# Fitting an antibody to the helical face of profilin

This site on profilin, an actin-binding protein, here from Sauria, poses a problem of mixed chemistry. Its mostly helical surface sets aromatic and aliphatic side chains right beside acidic and basic ones. A binder has to cover the nonpolar parts without stripping water from charges that it cannot pair.

Target sequence: MSGWAPYVETLLADGTCQDAAIVGYRDTPAVWAAAPGKTFANITAAEVSALVGKERGPLLVNGLTLGGLRCSVIRDSLLVEGEHSMDLRTKSAAGAPTFNITATITNKTIVLVMGKEGVHGGCVNKKCYEMANHLRRSQY

Starting antibody Fv: VH: QVQLVQSGAEVKKPGASVKVSCKAFGYTFTDYAIHWVRQAPGQGLEWVGWINPDNGITRYAQKFQGRVTMTRDTSISTAYMELSRLRSDDTAVYYCARATKKRFLILESWGQGTMVTVSS VL: DIQMTQSPSSVSASVGDRVTIACQASQYIGTSLNWYQQRPGKAPQLLIYKATNLQSGVPSRFSGSGSGTDFTLTINSLQPEDFATYYCQQYYFLSVTFGGGTKLEIK

Modelled complex:
Amino acid sequence: MSGWAPYVETLLADGTCQDAAIVGYRDTPAVWAAAPGKTFANITAAEVSALVGKERGPLLVNGLTLGGLRCSVIRDSLLVEGEHSMDLRTKSAAGAPTFNITATITNKTIVLVMGKEGVHGGCVNKKCYEMANHLRRSQY
Amino acid sequence: QVQLVQSGAEVKKPGASVKVSCKAFGYTFTDYAIHWVRQAPGQGLEWVGWINPDNGITRYAQKFQGRVTMTRDTSISTAYMELSRLRSDDTAVYYCARATKKRFLILESWGQGTMVTVSS
Amino acid sequence: DIQMTQSPSSVSASVGDRVTIACQASQYIGTSLNWYQQRPGKAPQLLIYKATNLQSGVPSRFSGSGSGTDFTLTINSLQPEDFATYYCQQYYFLSVTFGGGTKLEIK
């Protein structure tokens, strides 16, 4: 999936985000590209299946994991026509920083972006949403 | 080593289309994005768009949306730019350029350019 | 779209001079900026990427600085081959915009 690595680099290029990934969720879910050595590189097929699963209630109540990292759901419109986005926040031990994450879904992909400490969720959401729009226009 | 060789000069009438080719040598074609940049006589550089040869995804400058199509043939390591409904202000040298592997918006290697003249 | 404004549009200088060329973005672009040199009749060549990084094979008399919206290309001790047109180029996110160019002429 070497052709997808530049999309991750583009998401990270301005220095506001610490992690990013492009994930395939159809047929056999897999990470197509992710920041090397970061959390999203470790996302499993089971985690992808849970993220796109039709049952949204357990996600809102119990959260989910991405690359083994526990996250709470802030807003879930991932499977809502015309919205296709989901905002999450990492969980951490007391005193450790938490980070904002946005997931957006396209016909073939999920785009994931995690902000650095102190980066507002709206900034992360906008970046993720703009990438997803680009991919949708190219029928991905 | 890395070389991009473009097709020859074209003369077209207004309303016609032109298709410029860019053949890549010396590297794995599908690993690097190809950009198209034009330059009207005596003027500056103007970005037209890019294509990812691995997956075929494109992005075009808003000015050219609806008139430009970028394609590639991976079997012959060649990228194409087709511009339709030509008008006199499309007269320019059209360059292809290869991006770097990890940062596909940094234009590292350039073709020799193709002059496209649109005259009534 | 992000506009890139270069100044000056042209500059006259002598061999050995120090020249600075400015580039300003219409919005924040971080360090997502490249510089290109174009000699007459030739394709452009990459000089500086990511605002400050010198491309392989480019002489050390070239340097780039800046971040955010204001960027500078500096040429120390001009050589005859440096008389060319210089372009900045932003690549914030997925799009590209070039500056209008700065023509460097021999005095």
């Amino acid at each position: 999936m070497s052709g997808w690595a530049p999309y991750v680099e583009t998401l990270l290029a301005d220095g506001t985000c610490q992690d990013a990934a492009i994930v395939g969720y159809r047929d056999t879910p897999a990470v197509w590209a992710a920041a090397p050595g970061k959390t999203f590189a470790n996302i499993t097929a089971a985690e992808v299946s849970a993220l796109v699963g039709k049952e949204r209630g357990p996600l809102l109540v119990n959260g989910l994991t991405l690359g083994g990292l526990r996250c709470s759901v802030i807003r879930d419109s991932l499977l809502v026509e015309g919205e296709h986005s989901m905002d999450l926040r990492t969980k951490s031990a007391a005193g450790a920083p938490t980070f904002n994450i946005t997931a957006t879904i396209t016909n073939k992909t999920i785009v994931l972006v995690m902000g650095k400490e102190g980066v507002h969720g709206g900034c992360v959401n906008k970046k993720c949403y703009e990438m997803a729009n680009h991919l949708r226009r190219s029928q991905y | 080593q890395v070389q991009l060789v473009q097709s020859g000069a074209e003369v077209k009438k207004p309303g016609a289309s032109v298709k410029v080719s860019c053949k890549a040598f010396g590297y794995t074609f599908t690993d690097y994005a190809i950009h198209w940049v034009r330059q009207a006589p005596g003027q500056g550089l103007e970005w037209v768009g890019w294509i990812n040869p691995d997956n075929g995804i494109t992005r075009y400058a808003q000015k050219f949306q609806g008139r430009v199509t970028m394609t590639r043939d991976t079997s012959i390591s060649t990228a194409y730019m087709e511009l339709s409904r030509l008008r006199s202000d499309d007269t320019a040298v059209y360059y292809c350029a290869r991006a770097t592997k990890k940062r596909f918006l940094i234009l590292e290697s350039w073709g020799q350019g193709t002059m496209v003249t649109v005259s009534s | 779209d992000i506009q890139m404004t270069q100044s000056p549009s042209s500059v006259s200088a002598s061999v050995g001079d120090r020249v600075t060329i400015a580039c300003q973005a219409s919005q924040y672009i971080g360090t997502s900026l490249n510089w290109y040199q174009q000699r007459p009749g030739k394709a452009p060549q990459l000089l500086i990427y990511k605002a400050t990084n010198l491309q392989s094979g480019v002489p050390s008399r070239f340097s780039g600085s800046g971040s955010g919206t204001d960027f500078t290309l500096t040429i120390n001790s001009l050589q005859p081959e440096d008389f060319a047109t210089y372009y900045c180029q932003q690549y914030y996110f997925l799009s590209v915009t070039f500056g209008g160019g700065t023509k460097l002429e021999i005095k």

HC and LC mark the binder's heavy and light chains, and numbering runs sequentially along each chain. Every structure and binding effect here is a computational prediction, with no experimental measurements behind it. Each design is built on, and compared with, the best so far, called the parent sequence.

## The contact loops: CDR-H2, CDR-H3 and CDR-L3

Think of the first design, HC D54Q with HC I57N, as a large predicted downgrade to binding. In the parent sequence, HC Asp54 hydrogen-bonds to the backbone of target Gly3, while HC Ile57 nestles among target Trp4, Tyr7, His134, Ser138 and Tyr140. The variant cannot be placed reliably, so its contacts are unknown. A polar amide in that aromatic cluster is a plausible liability, but the two CDR-H2 substitutions are not separated.

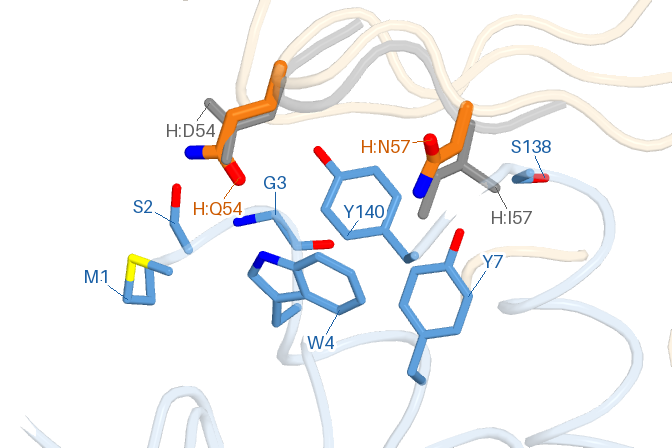
HC I57N and D54Q overlaid on the parent pose near target Gly3, Trp4, Tyr7 and Tyr140, with old side chains gray, new ones orange and target residues blue. Only one of the repeated predictions is pictured each time, with dashes for its possible hydrogen bonds; a bond that most other predictions lack is treated as absent in the text.

What is modeled next is HC F104L alone, and it appears to impair binding severely. HC Phe104, in CDR-H3, rests against target Pro6 and Tyr7, both natural partners for a flat ring. Leucine keeps the hydrophobicity but gives up the ring, which may matter in this background, although there is no trustworthy bound structure to check.

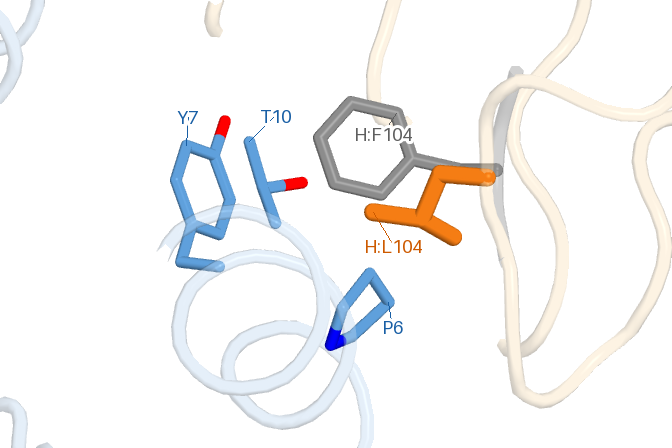
HC F104L superimposed on the parent pose beside target Pro6, Tyr7 and Thr10.

As far as predicted binding goes, LC L94F is highly detrimental. LC Leu94, in CDR-L3, lies against target Thr10, Met131 and His134, bridging helices from the two ends of the target's sequence. The variant's placement is uncertain, but a larger, stiffer side chain may simply not fit there.

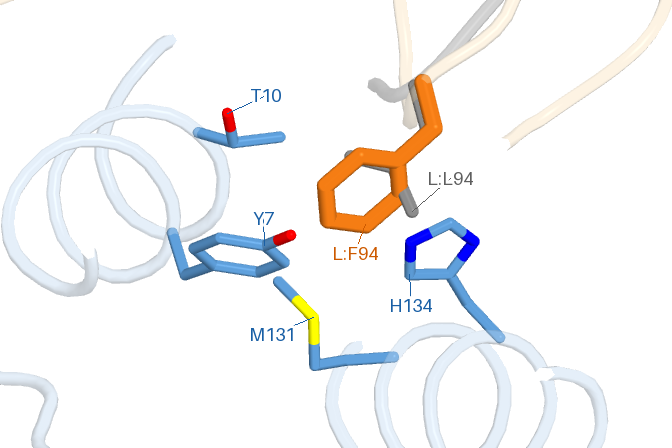
LC L94F with target Tyr7, Thr10, Met131 and His134.

The variant combining HC F104L and LC Y92N is predicted to bind much less tightly than the parent sequence. LC Tyr92 normally leans on target Asp14 and hydrogen-bonds to it, and asparagine may be too short to do the same. No dependable pose emerges, however, and since F104L already hurts alone, the cost of Y92N is unknown.

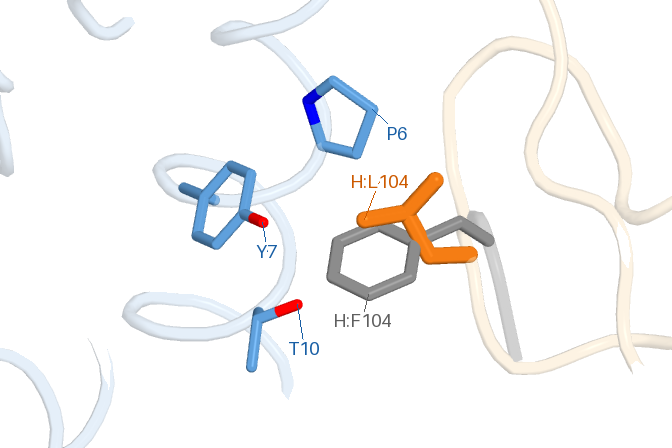
HC F104L from the paired design, laid onto the parent pose near target Pro6, Tyr7 and Thr10.

## The edges of the site: CDR-L1 and the heavy-chain loop tips

On this prediction, HC D54G with LC S32L would make binding much stronger, and the pair is carried forward. LC Ser32, in CDR-L1, only grazes target Ala13, whereas leucine lies against both Ala13 and Asp14. HC Gly54 gives up the hydrogen bond to target Gly3 and has no lasting contact, but neighboring HC Asn55 now reaches target Tyr140. Leucine probably buries more surface, and glycine may let CDR-H2 settle differently. Either or both could account for the gain.

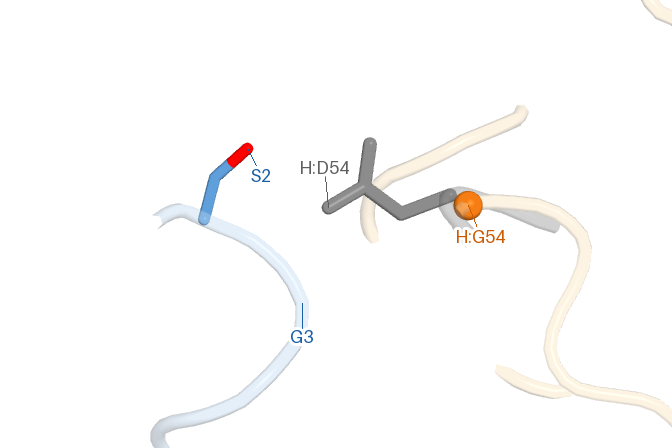
HC D54G beside target Ser2 and Gly3.

Think of HC R103P with LC Y92I as a steep downgrade in computed binding. In the parent sequence, HC Arg103 lies along target Glu9, and LC Tyr92 sits by target Asp14. The variant has no reliable bound arrangement. Proline could distort CDR-H3, and isoleucine lacks tyrosine's reach and hydroxyl, so both are suspects.

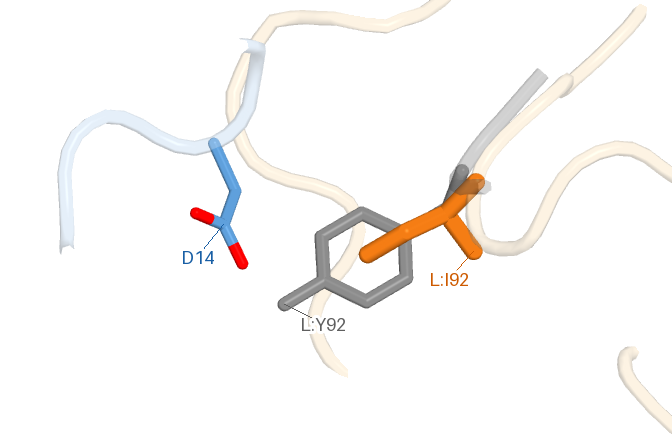
LC Y92I overlaid on the parent pose next to target Asp14.

Modeled in this case is HC R103S with HC F104L, and the pair appears to enhance binding, so both join the parent sequence. HC Ser103 lets go of target Glu9, while HC Leu104 covers target Pro6 and Tyr7 as phenylalanine does. The same F104L is very damaging in the starting sequence, so context evidently matters. The smaller neighbor at 103, or the inherited HC Gly54 and LC Leu32, may accommodate it, but the contacts do not explain the gain.

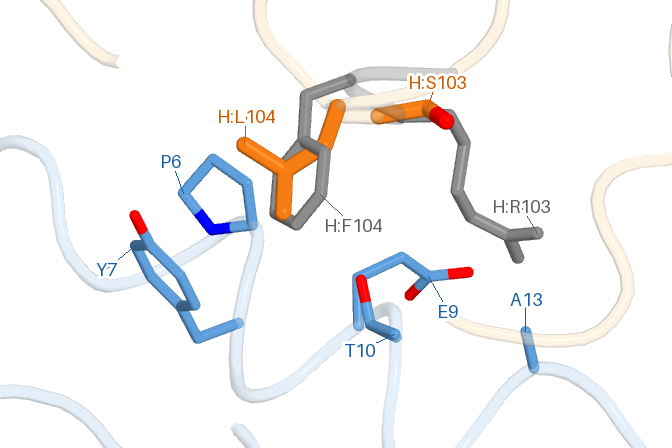
HC R103S and F104L facing target Pro6, Tyr7, Glu9 and Thr10.

## The target's C-terminal helix

As far as modeled binding goes, HC I57L with HC T100K is strongly detrimental. HC Leu57 keeps target Trp4, Ser138 and Tyr140, but trades His134 for Tyr7 and Leu135. HC position 100 has no persistent target contact as either threonine or lysine. Isoleucine's branching may suit the cluster better, or lysine may disturb CDR-H3 indirectly. Simply touching more residues is no guarantee of a better fit.

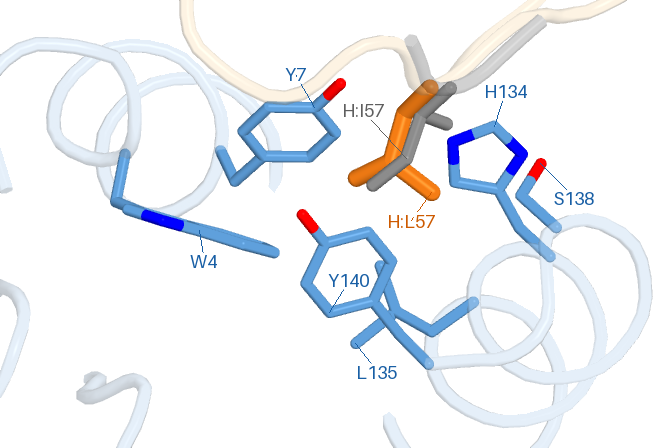
HC I57L among target Trp4, Tyr7, His134, Leu135, Ser138 and Tyr140.

The complex with the HC I57A and LC F93R variant is expected to hold together far less tightly than that of the parent sequence. HC Ala57 merely brushes target Tyr7, His134 and Ser138, losing isoleucine's hold on Trp4 and Tyr140. LC Phe93 spans target Thr10, Glu130 and Met131, whereas arginine retains only Glu130 and comes close to the positive charge of target Lys126. Lost packing at both positions and charge repulsion are all plausible costs.

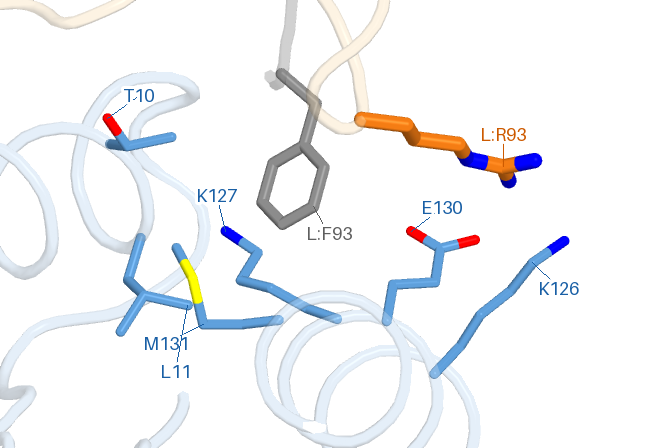
LC F93R near target Thr10, Lys126, Glu130 and Met131.

## Along the target's N-terminal helix

On this prediction, HC N55P would make binding stronger, and it is kept. Proline preserves asparagine's contacts with target Trp4 and Tyr140 and adds a backbone hydrogen bond to Tyr140. Hydrogen bonds also appear from HC Asp31 to target Ser2 and from HC Arg59 to target His134. Proline's ring sits well against aromatics, and its restricted backbone may hold CDR-H2 in a useful shape.

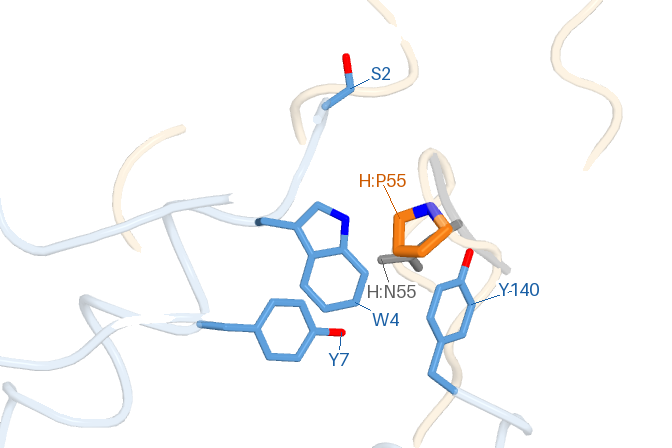
HC N55P with target Ser2, Trp4, Tyr7 and Tyr140.

Think of HC K102I as a roughly neutral substitution for predicted binding, and one that is not retained. Lysine and isoleucine alike only skim target Pro6 and Glu9, so the added hydrophobic surface in CDR-H3 probably has little to cover. LC Tyr92 regains a hydrogen bond to target Asp14, without evident benefit.

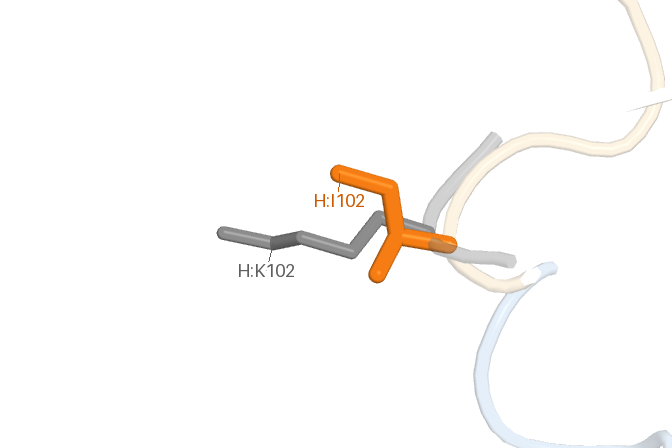
HC K102I, with no target residue near enough to be drawn.

Here the model carries LC L32F, which appears to impair binding greatly. Phenylalanine meets the same target residues as leucine, Ala13 and Asp14, so the contacts leave the drop unexplained. One possibility is that a rigid ring adapts poorly to the end of this helix.

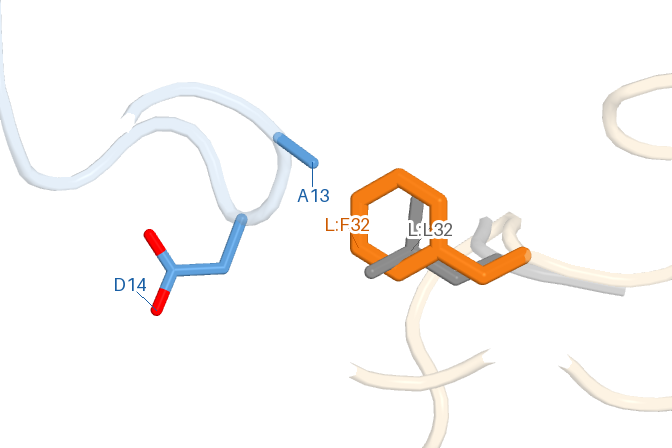
LC L32F beside target Ala13 and Asp14.

## CDR-H2 and the aromatic cluster

As far as computed binding goes, HC N52F is beneficial, and it enters the parent sequence. HC Asn52 hydrogen-bonds to the backbone of target Gly3, whereas phenylalanine lies against Gly3 and Tyr7. Glycine has no side chain, which leaves room for a ring to approach the helix closely. That packing apparently outweighs losing asparagine's hydrogen bond, the bond from HC Asp31 to target Ser2, and the contact of HC Trp50 with target Tyr7.

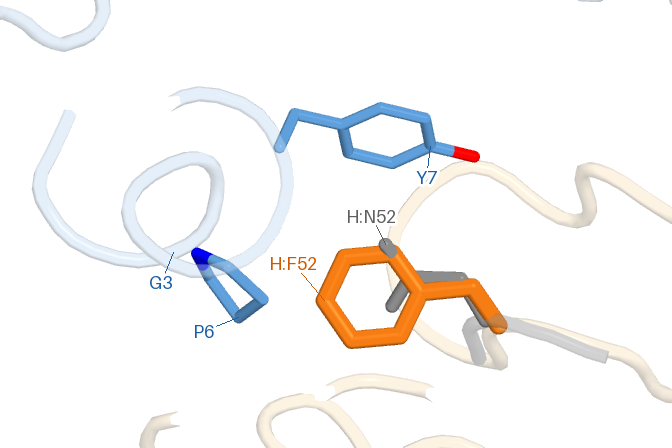
HC N52F with target Gly3, Pro6 and Tyr7.

The variant with HC I57L and LC Y92D is predicted to bind far less tightly than the parent sequence. HC Ile57 normally fills the aromatic cluster, and LC Tyr92 rests on target Asp14. With no credible pose for the variant, repulsion between the two aspartates is only an inference. Leucine at HC 57 is again part of a poor design, though again with a second substitution.

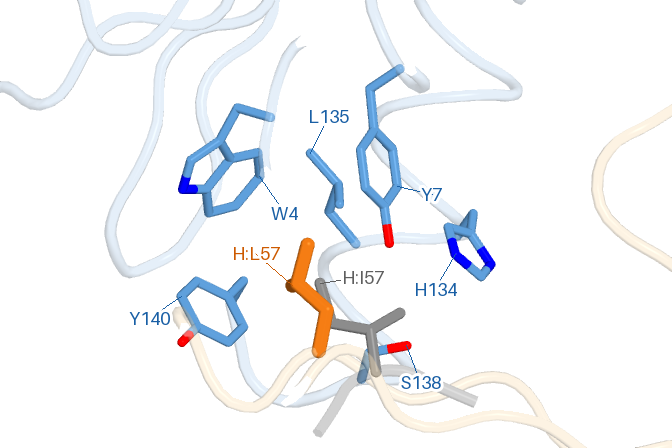
HC I57L surrounded by target Trp4, Tyr7, His134, Leu135, Ser138 and Tyr140.

On this prediction, HC P55H with HC K101E would leave binding about the same, so the parent sequence stands. HC His55 keeps proline's contacts with target Trp4 and Tyr140, adds Tyr7, and hydrogen-bonds to the Gly3 backbone. HC Trp50 also recovers target Tyr7, while HC position 101 hardly reaches target Pro6 with either charge. The new contacts may be offset by lost loop rigidity or by the charge reversal.

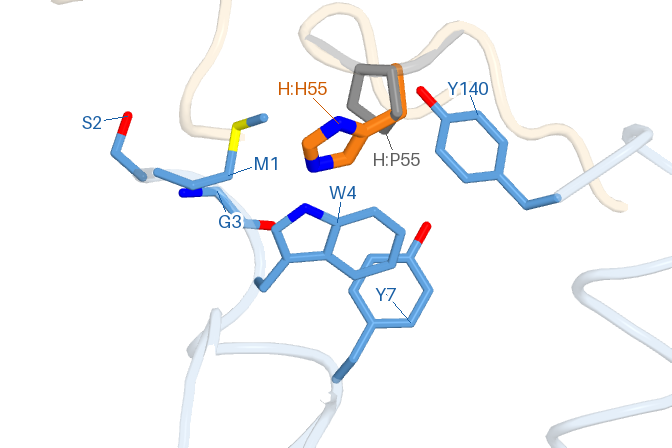
HC P55H near target Gly3, Trp4, Tyr7 and Tyr140.

## The interface as a whole

The best design carries HC N52F, D54G, N55P, R103S and F104L, plus LC S32L. It is predicted to bind far better than the starting antibody, and its interface is modeled with confidence.

Its sequence: VH: QVQLVQSGAEVKKPGASVKVSCKAFGYTFTDYAIHWVRQAPGQGLEWVGWIFPGPGITRYAQKFQGRVTMTRDTSISTAYMELSRLRSDDTAVYYCARATKKSLLILESWGQGTMVTVSS VL: DIQMTQSPSSVSASVGDRVTIACQASQYIGTLLNWYQQRPGKAPQLLIYKATNLQSGVPSRFSGSGSGTDFTLTINSLQPEDFATYYCQQYYFLSVTFGGGTKLEIK

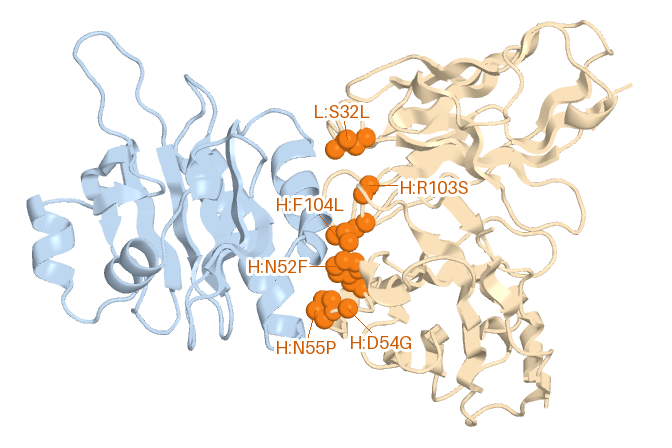
The whole final complex, with the target pale blue, the binder pale orange and side chains that differ from the start shown as orange spheres.

The predictions favor closely fitted nonpolar side chains on this target. In CDR-H2, that means an aromatic ring at HC 52 over target Gly3 and Tyr7, proline at HC 55 against target Trp4 and Tyr140, and isoleucine at HC 57 within the aromatic cluster. Histidine may also serve at HC 55. Alongside these, HC Trp50 and Arg59 engage target His134, and HC Thr58 makes a backbone hydrogen bond with target Ser138, though none of the three is varied.

HC 104 covers target Pro6 and Tyr7 with a hydrophobic side chain whose best identity seems to depend on the surrounding sequence. LC Phe93 and Leu94 bridge target Thr10 and Met131, while LC Leu32 and Tyr92 cover target Ala13 and Asp14.

The clearest thing to avoid, on these predictions, is enlarging LC Leu32 or Leu94 to phenylalanine. Every design that replaces HC Ile57, LC Tyr92 or LC Phe93 also fares much worse, although always with another substitution present. The models therefore favor keeping those three, and suggest caution with positive charge near target Lys126 or negative charge near target Asp14.